Scientist: The target is a Mor transcription activator domain-containing protein from Eubacteriales.

Target sequence: MLDGIEINDLPPNQKDIAELIGFENYKKLVCNFGGNNVYIQKEDTLTKNVRNKKIVEMFNGNNYLELSKKFNLTERAIRTIITEELAVKEGEQITLFEIE

Starting binder: SISPANRQFLAEIIARANGFAKNAKERVAKANRAEARIIVADLLNNLQSLIDQLKERLAQGGHSKAFKTRFKRLIADLQQNKPDIPRYFAKKLQ

Predicted complex (target, then binder):
Amino acid sequence: MLDGIEINDLPPNQKDIAELIGFENYKKLVCNFGGNNVYIQKEDTLTKNVRNKKIVEMFNGNNYLELSKKFNLTERAIRTIITEELAVKEGEQITLFEIE
Amino acid sequence: SISPANRQFLAEIIARANGFAKNAKERVAKANRAEARIIVADLLNNLQSLIDQLKERLAQGGHSKAFKTRFKRLIADLQQNKPDIPRYFAKKLQ
Repeated sequence: MLDGIEINDLPPNQKDIAELIGFENYKKLVCNFGGNNVYIQKEDTLTKNVRNKKIVEMFNGNNYLELSKKFNLTERAIRTIITEELAVKEGEQITLFEIE
Repeated sequence: SISPANRQFLAEIIARANGFAKNAKERVAKANRAEARIIVADLLNNLQSLIDQLKERLAQGGHSKAFKTRFKRLIADLQQNKPDIPRYFAKKLQ
């Protein structure tokens, strides 16, 4: 695949990646994503996504204050998170209890 | 079209309805029959409160046709879910 190519043959910004993850792993990136743009997500964004899913999981219909205290966010922020997560479902009929 | 404020209100009603339902499912799973009956009664009251809030907002007037249609649809959806609640929990309630 990349036979005869060594880590020192890479352009500097590619070499930095290969040194961080290992040259064998870098070759896997080239094999699977080479020539494509792949955005490496910010850590804060990933952390917020996990937090927000947990907030929605813990929401009981009323417990805005409890969630505000637990996650150290304002009640307004909690309300925004909850409604934004559920806006993804707004286009569908509301079925709260599946009988079948 | 529906204003941003009214979209937020609708989204929050939907979120609260889902939260009430999920909470009731979790609590009934751990409850005896007497506790389950109380939890189910509270759920029905909470859903009715959401329906009442929608009706109150709808009655204030000055609303577009799109607003009225969307609110009436959500009211109908919530009302249709109420008969399903005793059926869903029937094994626990007998």

Colleague: Every structure here, and every gain, loss or lack of change, is computed rather than measured.

Scientist: What about mutating the binder's phenylalanine 20 to valine and lysine 25 to glutamine? Phe20 rests on target Gly61 and Asn62, while Lys25 touches Phe97 and hydrogen-bonds to Leu96's backbone.

Colleague: That mutant ranks far lower and is dropped. It has no reliable docked position, perhaps because two separate footholds weaken together.

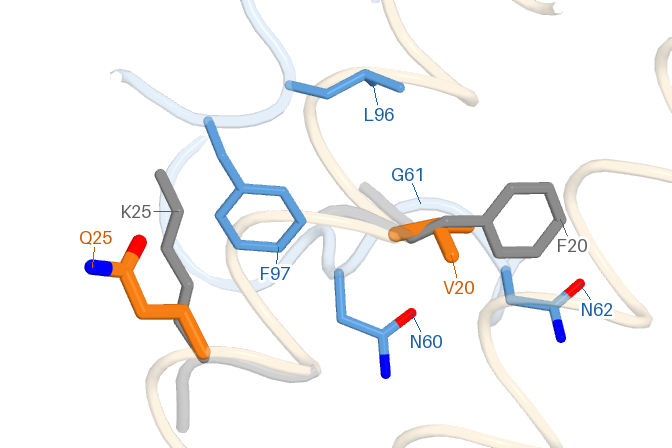
Phenylalanine 20 to valine and lysine 25 to glutamine near target Gly61 and Phe97, with old side chains gray, new ones orange and target residues blue. Only one of the repeated predictions is pictured each time, with dashes for its possible hydrogen bonds; some don't hold up in repeat predictions, and the text doesn't count them.

Scientist: And aspartate 77 to alanine with tyrosine 88 to arginine? Asp77 grazes target Gln93 and Ile94; Tyr88 lies against Phe97 and Ile99.

Colleague: Predicted binding is essentially unchanged, so neither is kept. Arg88 retains target Phe97, but several nearby contacts disappear, leaving the neutral result unexplained.

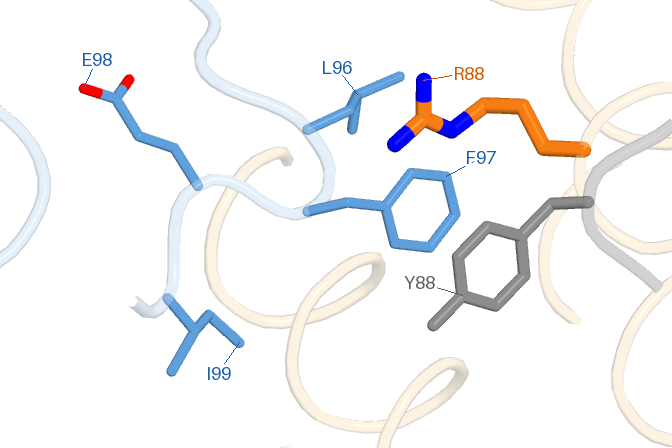
Tyrosine 88 to arginine, beside target Phe97 and Ile99.

Scientist: How about isoleucine 14 to valine and lysine 22 to arginine? Ile14 touches target Ile94, and Lys22 hydrogen-bonds to the Glu57 and Phe59 backbones.

Colleague: The pair is predicted to be harmless, but isn't adopted. Val14 meets target Ala87, Glu92 and Ile94, and Arg22 meets Leu86, possibly offsetting the lost hydrogen bonds.

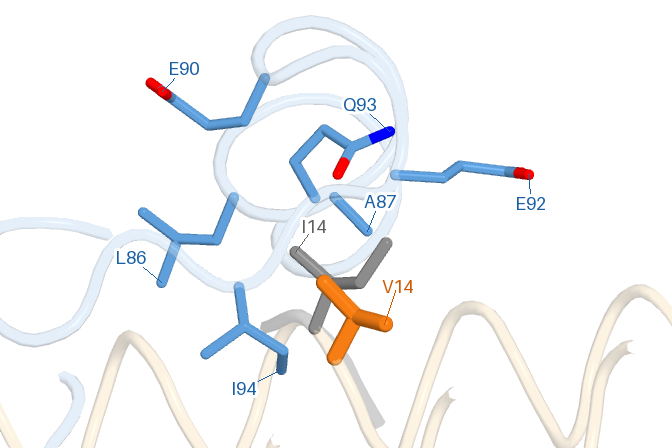
Isoleucine 14 to valine, near target Ala87, Glu92 and Ile94.

Scientist: What of leucine 74 to tyrosine and isoleucine 85 to alanine? They contact target Ile94 and Phe97, respectively.

Colleague: This mutant ranks higher and becomes the working design. Both contacts persist, while binder Arg70 and Asp77 settle against target Glu90 and Ile94. Redistributing bulk along helix 3 may seat the target's tail better.

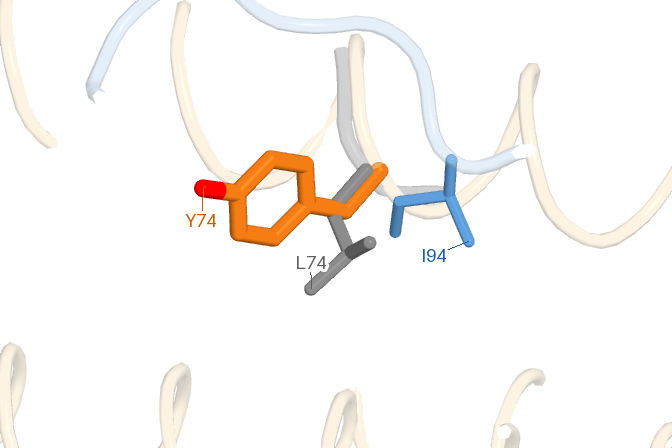
Leucine 74 to tyrosine, beside target Ile94.

Scientist: Suppose we change aspartate 77 to asparagine and aspartate 84 to leucine? Asp77 touches target Gln93 and bonds to Ile94's backbone; Asp84 touches Ile99.

Colleague: It ranks about the same, so the working design stands. Asn77 preserves those contacts, suggesting the charge is dispensable, and Leu84 adds target Phe97.

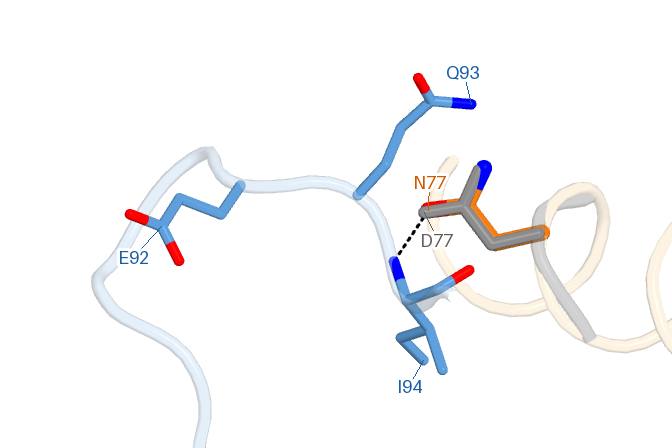
Aspartate 77 to asparagine, near target Gln93 and Ile94.

Scientist: And alanine 21 to methionine with tyrosine 74 to arginine? Ala21 sits against target Leu96 and Phe97, Tyr74 against Ile94.

Colleague: Predicted binding is reduced, and both are discarded. The contacts remain and Arg74 bonds to target Glu92's backbone, but binder Lys25 loses its hydrogen bond. Methionine may crowd the tail, or arginine may cover target Ile94 less well.

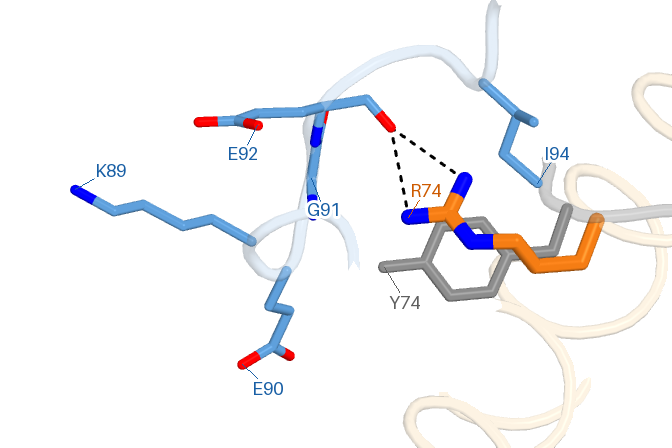
Tyrosine 74 to arginine, near target Glu92 and Ile94.

Scientist: What happens with glutamate 26 to arginine and aspartate 77 to phenylalanine? Glu26 only brushes target Glu57; Asp77 holds Ile94's backbone.

Colleague: They are predicted to destabilize the complex and aren't kept. Arg26 bonds to target Glu57's backbone. Phe77 spreads over target Gln93 through Thr95, but its ring cannot replace aspartate's hydrogen bond, a plausible cost.

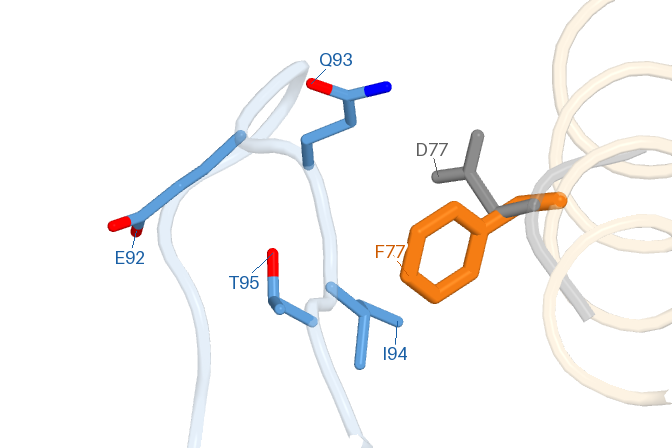
Aspartate 77 to phenylalanine, alongside target Gln93, Ile94 and Thr95.

Scientist: How about arginine 73 to asparagine and alanine 85 to tryptophan? Arg73 bonds to target Gly91's backbone, and Ala85 touches Phe97.

Colleague: The mutant is predicted to bind much more weakly and is set aside. Asn73 has no lasting contact, while Trp85 still meets target Phe97. Its bulk may shift the binder, since helix 1 also loses contacts.

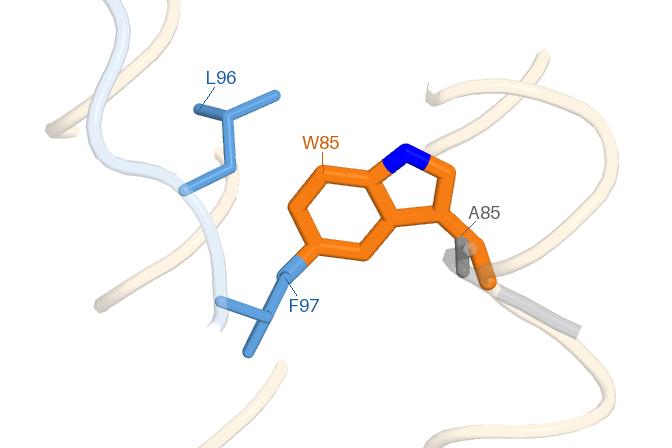
Alanine 85 to tryptophan, beside target Leu96 and Phe97.

Scientist: And glycine 19 to arginine with arginine 70 to threonine? Gly19 skims target Phe59 through Gly61; Arg70 forms a salt bridge with Glu90.

Colleague: Predicted binding is sharply reduced, so neither stays. No dependable pose emerges, perhaps because arginine cannot fit where glycine approaches the target's loop.

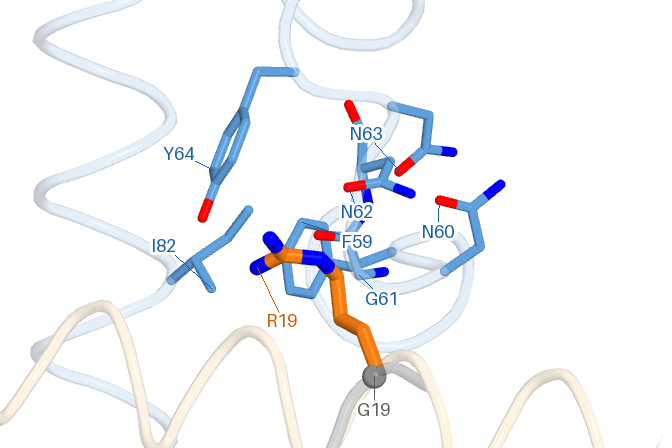
Glycine 19 to arginine, overlaid on the earlier pose near target Phe59, Asn60 and Gly61.

Scientist: What about phenylalanine 20 to histidine and asparagine 81 to tyrosine? Phe20 covers target Gly61 and Asn62; Asn81 bonds to the Ile94 and Leu96 backbones.

Colleague: That ranks far lower and is dropped. His20 adds a backbone bond to target Asn60, while Tyr81 loses the one to Leu96. Binder Glu12 also releases target Tyr64, suggesting a wider disturbance.

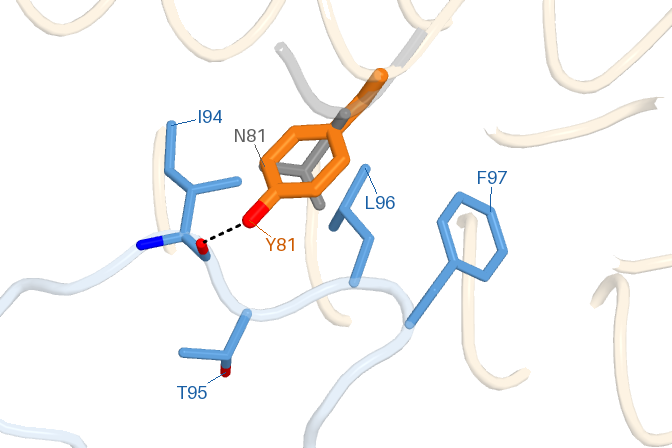
Asparagine 81 to tyrosine, near target Ile94 and Leu96.

Scientist: And glutamate 12 to aspartate with asparagine 81 to threonine? Glu12 hydrogen-bonds to target Tyr64 and pairs with Arg79; Asn81 holds the tail's backbone.

Colleague: The pair is predicted to be harmful and isn't retained. Asp12 keeps the salt bridge but seems too short for target Tyr64. Thr81 touches target Leu96 without the backbone bonds. Either loss could matter.

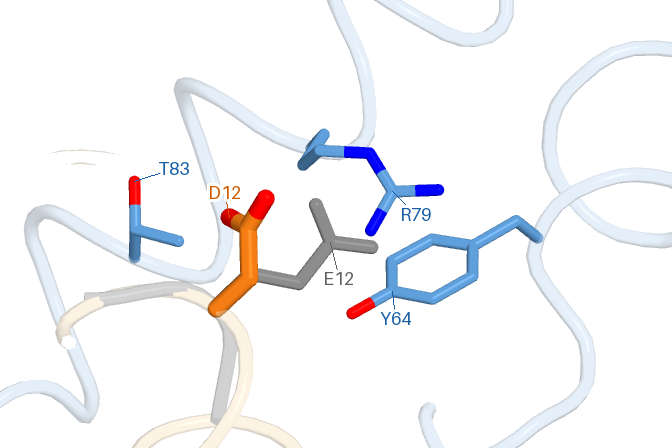
Glutamate 12 to aspartate, near target Tyr64 and Arg79.

Scientist: What if glutamate 12 to aspartate accompanies phenylalanine 20 to tryptophan, changing the ring over target Gly61 and Asn62?

Colleague: Predicted binding is greatly reduced, so both are rejected. Asp12 again misses target Tyr64, and Trp20 touches only Gly61. The larger ring may fit this loop poorly.

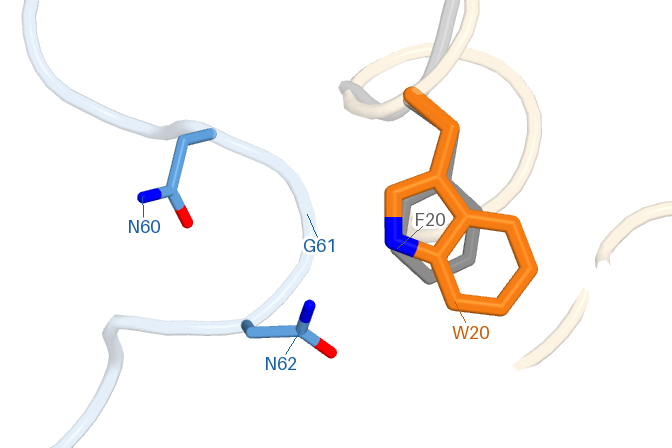
Phenylalanine 20 to tryptophan, beside target Gly61 and Asn62.

Scientist: How do alanine 15 to aspartate and tyrosine 74 to methionine fare? Ala15 nestles against target Ile82, Thr83 and Leu86; Tyr74 touches Ile94.

Colleague: They rank far lower and are discarded. The binder cannot be placed with confidence. Burying a charge against that largely hydrophobic patch is a likely cause.

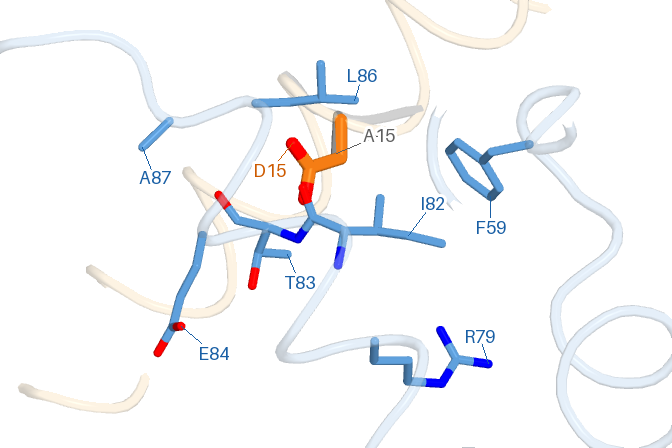
Alanine 15 to aspartate, overlaid on the earlier pose near target Ile82, Thr83 and Leu86.

Scientist: And lysine 22 to methionine with glutamate 26 to lysine? Lys22 bonds to the target's Glu57 and Phe59 backbones; Glu26 grazes Glu57.

Colleague: This mutant is predicted to bind more tightly and becomes the working design. Met22 lies against target Leu86, and Lys26 bonds to Glu57's backbone. Hydrophobic packing and a positive charge near that glutamate may both contribute.

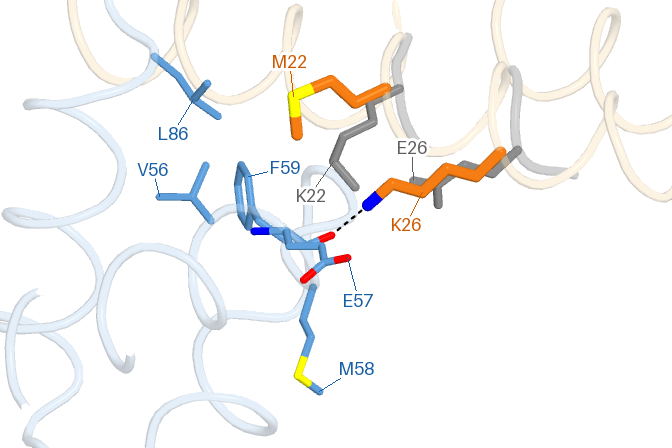
Lysine 22 to methionine and glutamate 26 to lysine, near target Glu57 and Leu86.

Scientist: What of arginine 70 to alanine and aspartate 84 to histidine? Arg70 pairs with target Glu90; Asp84 now touches Phe97 and Ile99.

Colleague: Predicted binding is about unchanged, and neither is carried forward. His84 keeps those contacts while Ala70 loses the salt bridge, which suggests the bridge is dispensable and points toward Arg19 in the earlier pairing with Thr70.

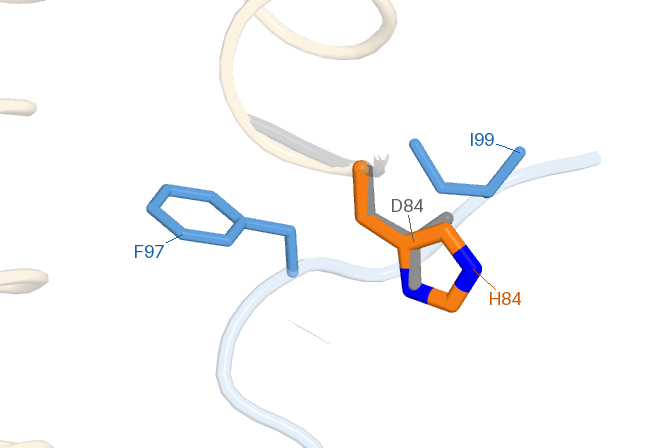
Aspartate 84 to histidine, beside target Phe97 and Ile99.

Scientist: How about asparagine 81 to serine and tyrosine 88 to glutamate? Asn81 bonds to the target's Ile94 and Leu96 backbones; Tyr88 covers Phe97 and Ile99.

Colleague: They are predicted to destabilize the complex severely and are dropped. Neither new residue holds a steady contact. Glutamate probably suits those hydrophobic neighbors poorly.

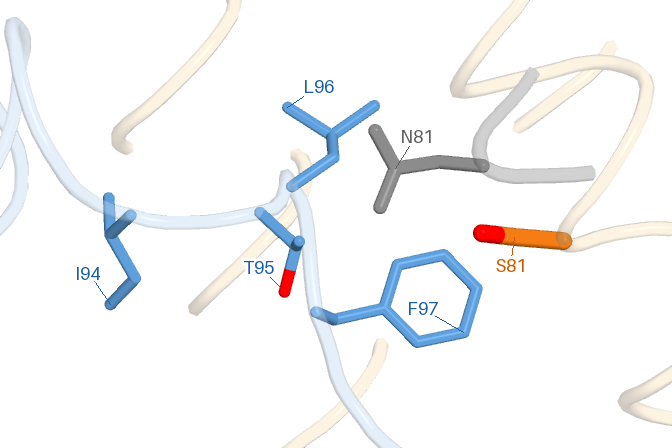
Asparagine 81 to serine, near target Ile94 and Leu96.

Scientist: And isoleucine 14 to serine with asparagine 81 to serine? Ile14 touches target Ala87, Val88 and Ile94; Asn81 makes those same backbone bonds.

Colleague: Predicted binding is improved, and both join the working design. Ser14 touches target Val88 and Ile94 and bonds to Val88's backbone, while Ser81 simply rests on Leu96. The new bond may outweigh those lost, though neither mutation is tested alone.

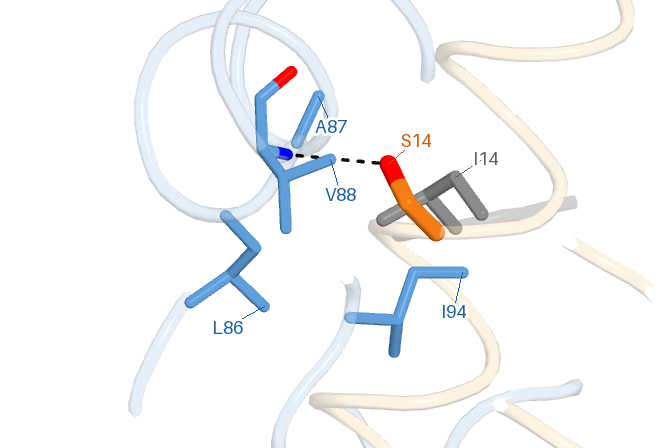
Isoleucine 14 to serine, near target Val88 and Ile94.

Scientist: Which design ranks highest overall?

Colleague: That one, far above the start and with a confidently predicted interface. It carries Ser14, Met22, Lys26, Tyr74, Ser81 and Ala85.

Final binder: SISPANRQFLAEISARANGFAMNAKKRVAKANRAEARIIVADLLNNLQSLIDQLKERLAQGGHSKAFKTRFKRYIADLQQSKPDAPRYFAKKLQ

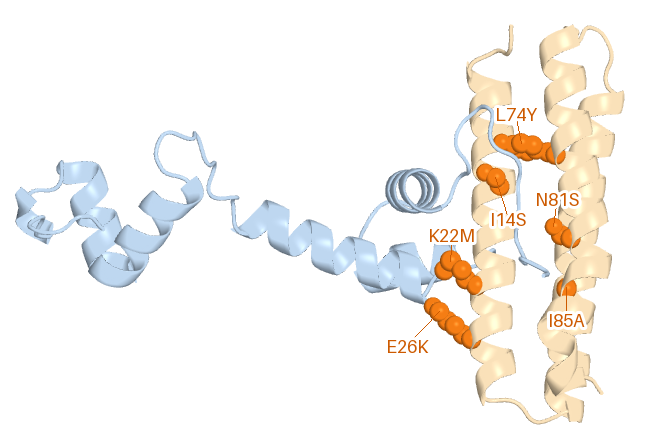
The final complex, with the target pale blue, the binder pale orange and side chains that differ from the start as orange spheres.

Scientist: So what does this target want from a binder?

Colleague: On helix 1, the predictions favor Glu12 reaching target Tyr64 and Arg79, Ser14 bonding to target Val88, small residues at 15 and 19, and Phe20 over target Gly61 and Asn62. They also favor hydrophobic Met22 against target Leu86 and positive Lys26 near target Glu57.

On helix 3, they favor aromatic Tyr74 and a hydrogen-bonding residue at 77 beside target Ile94, with small Ser81 and Ala85 accommodating target Leu96 and Phe97. Binder position 88 seems to need a side chain that covers Phe97, while 70 and 84 are tolerant.

Paired mutations leave individual effects uncertain, but the predictions discourage acids at binder positions 15 and 88, shortening Glu12, replacing Phe20, and bulky residues at 19, 21, 77, 81 and 85.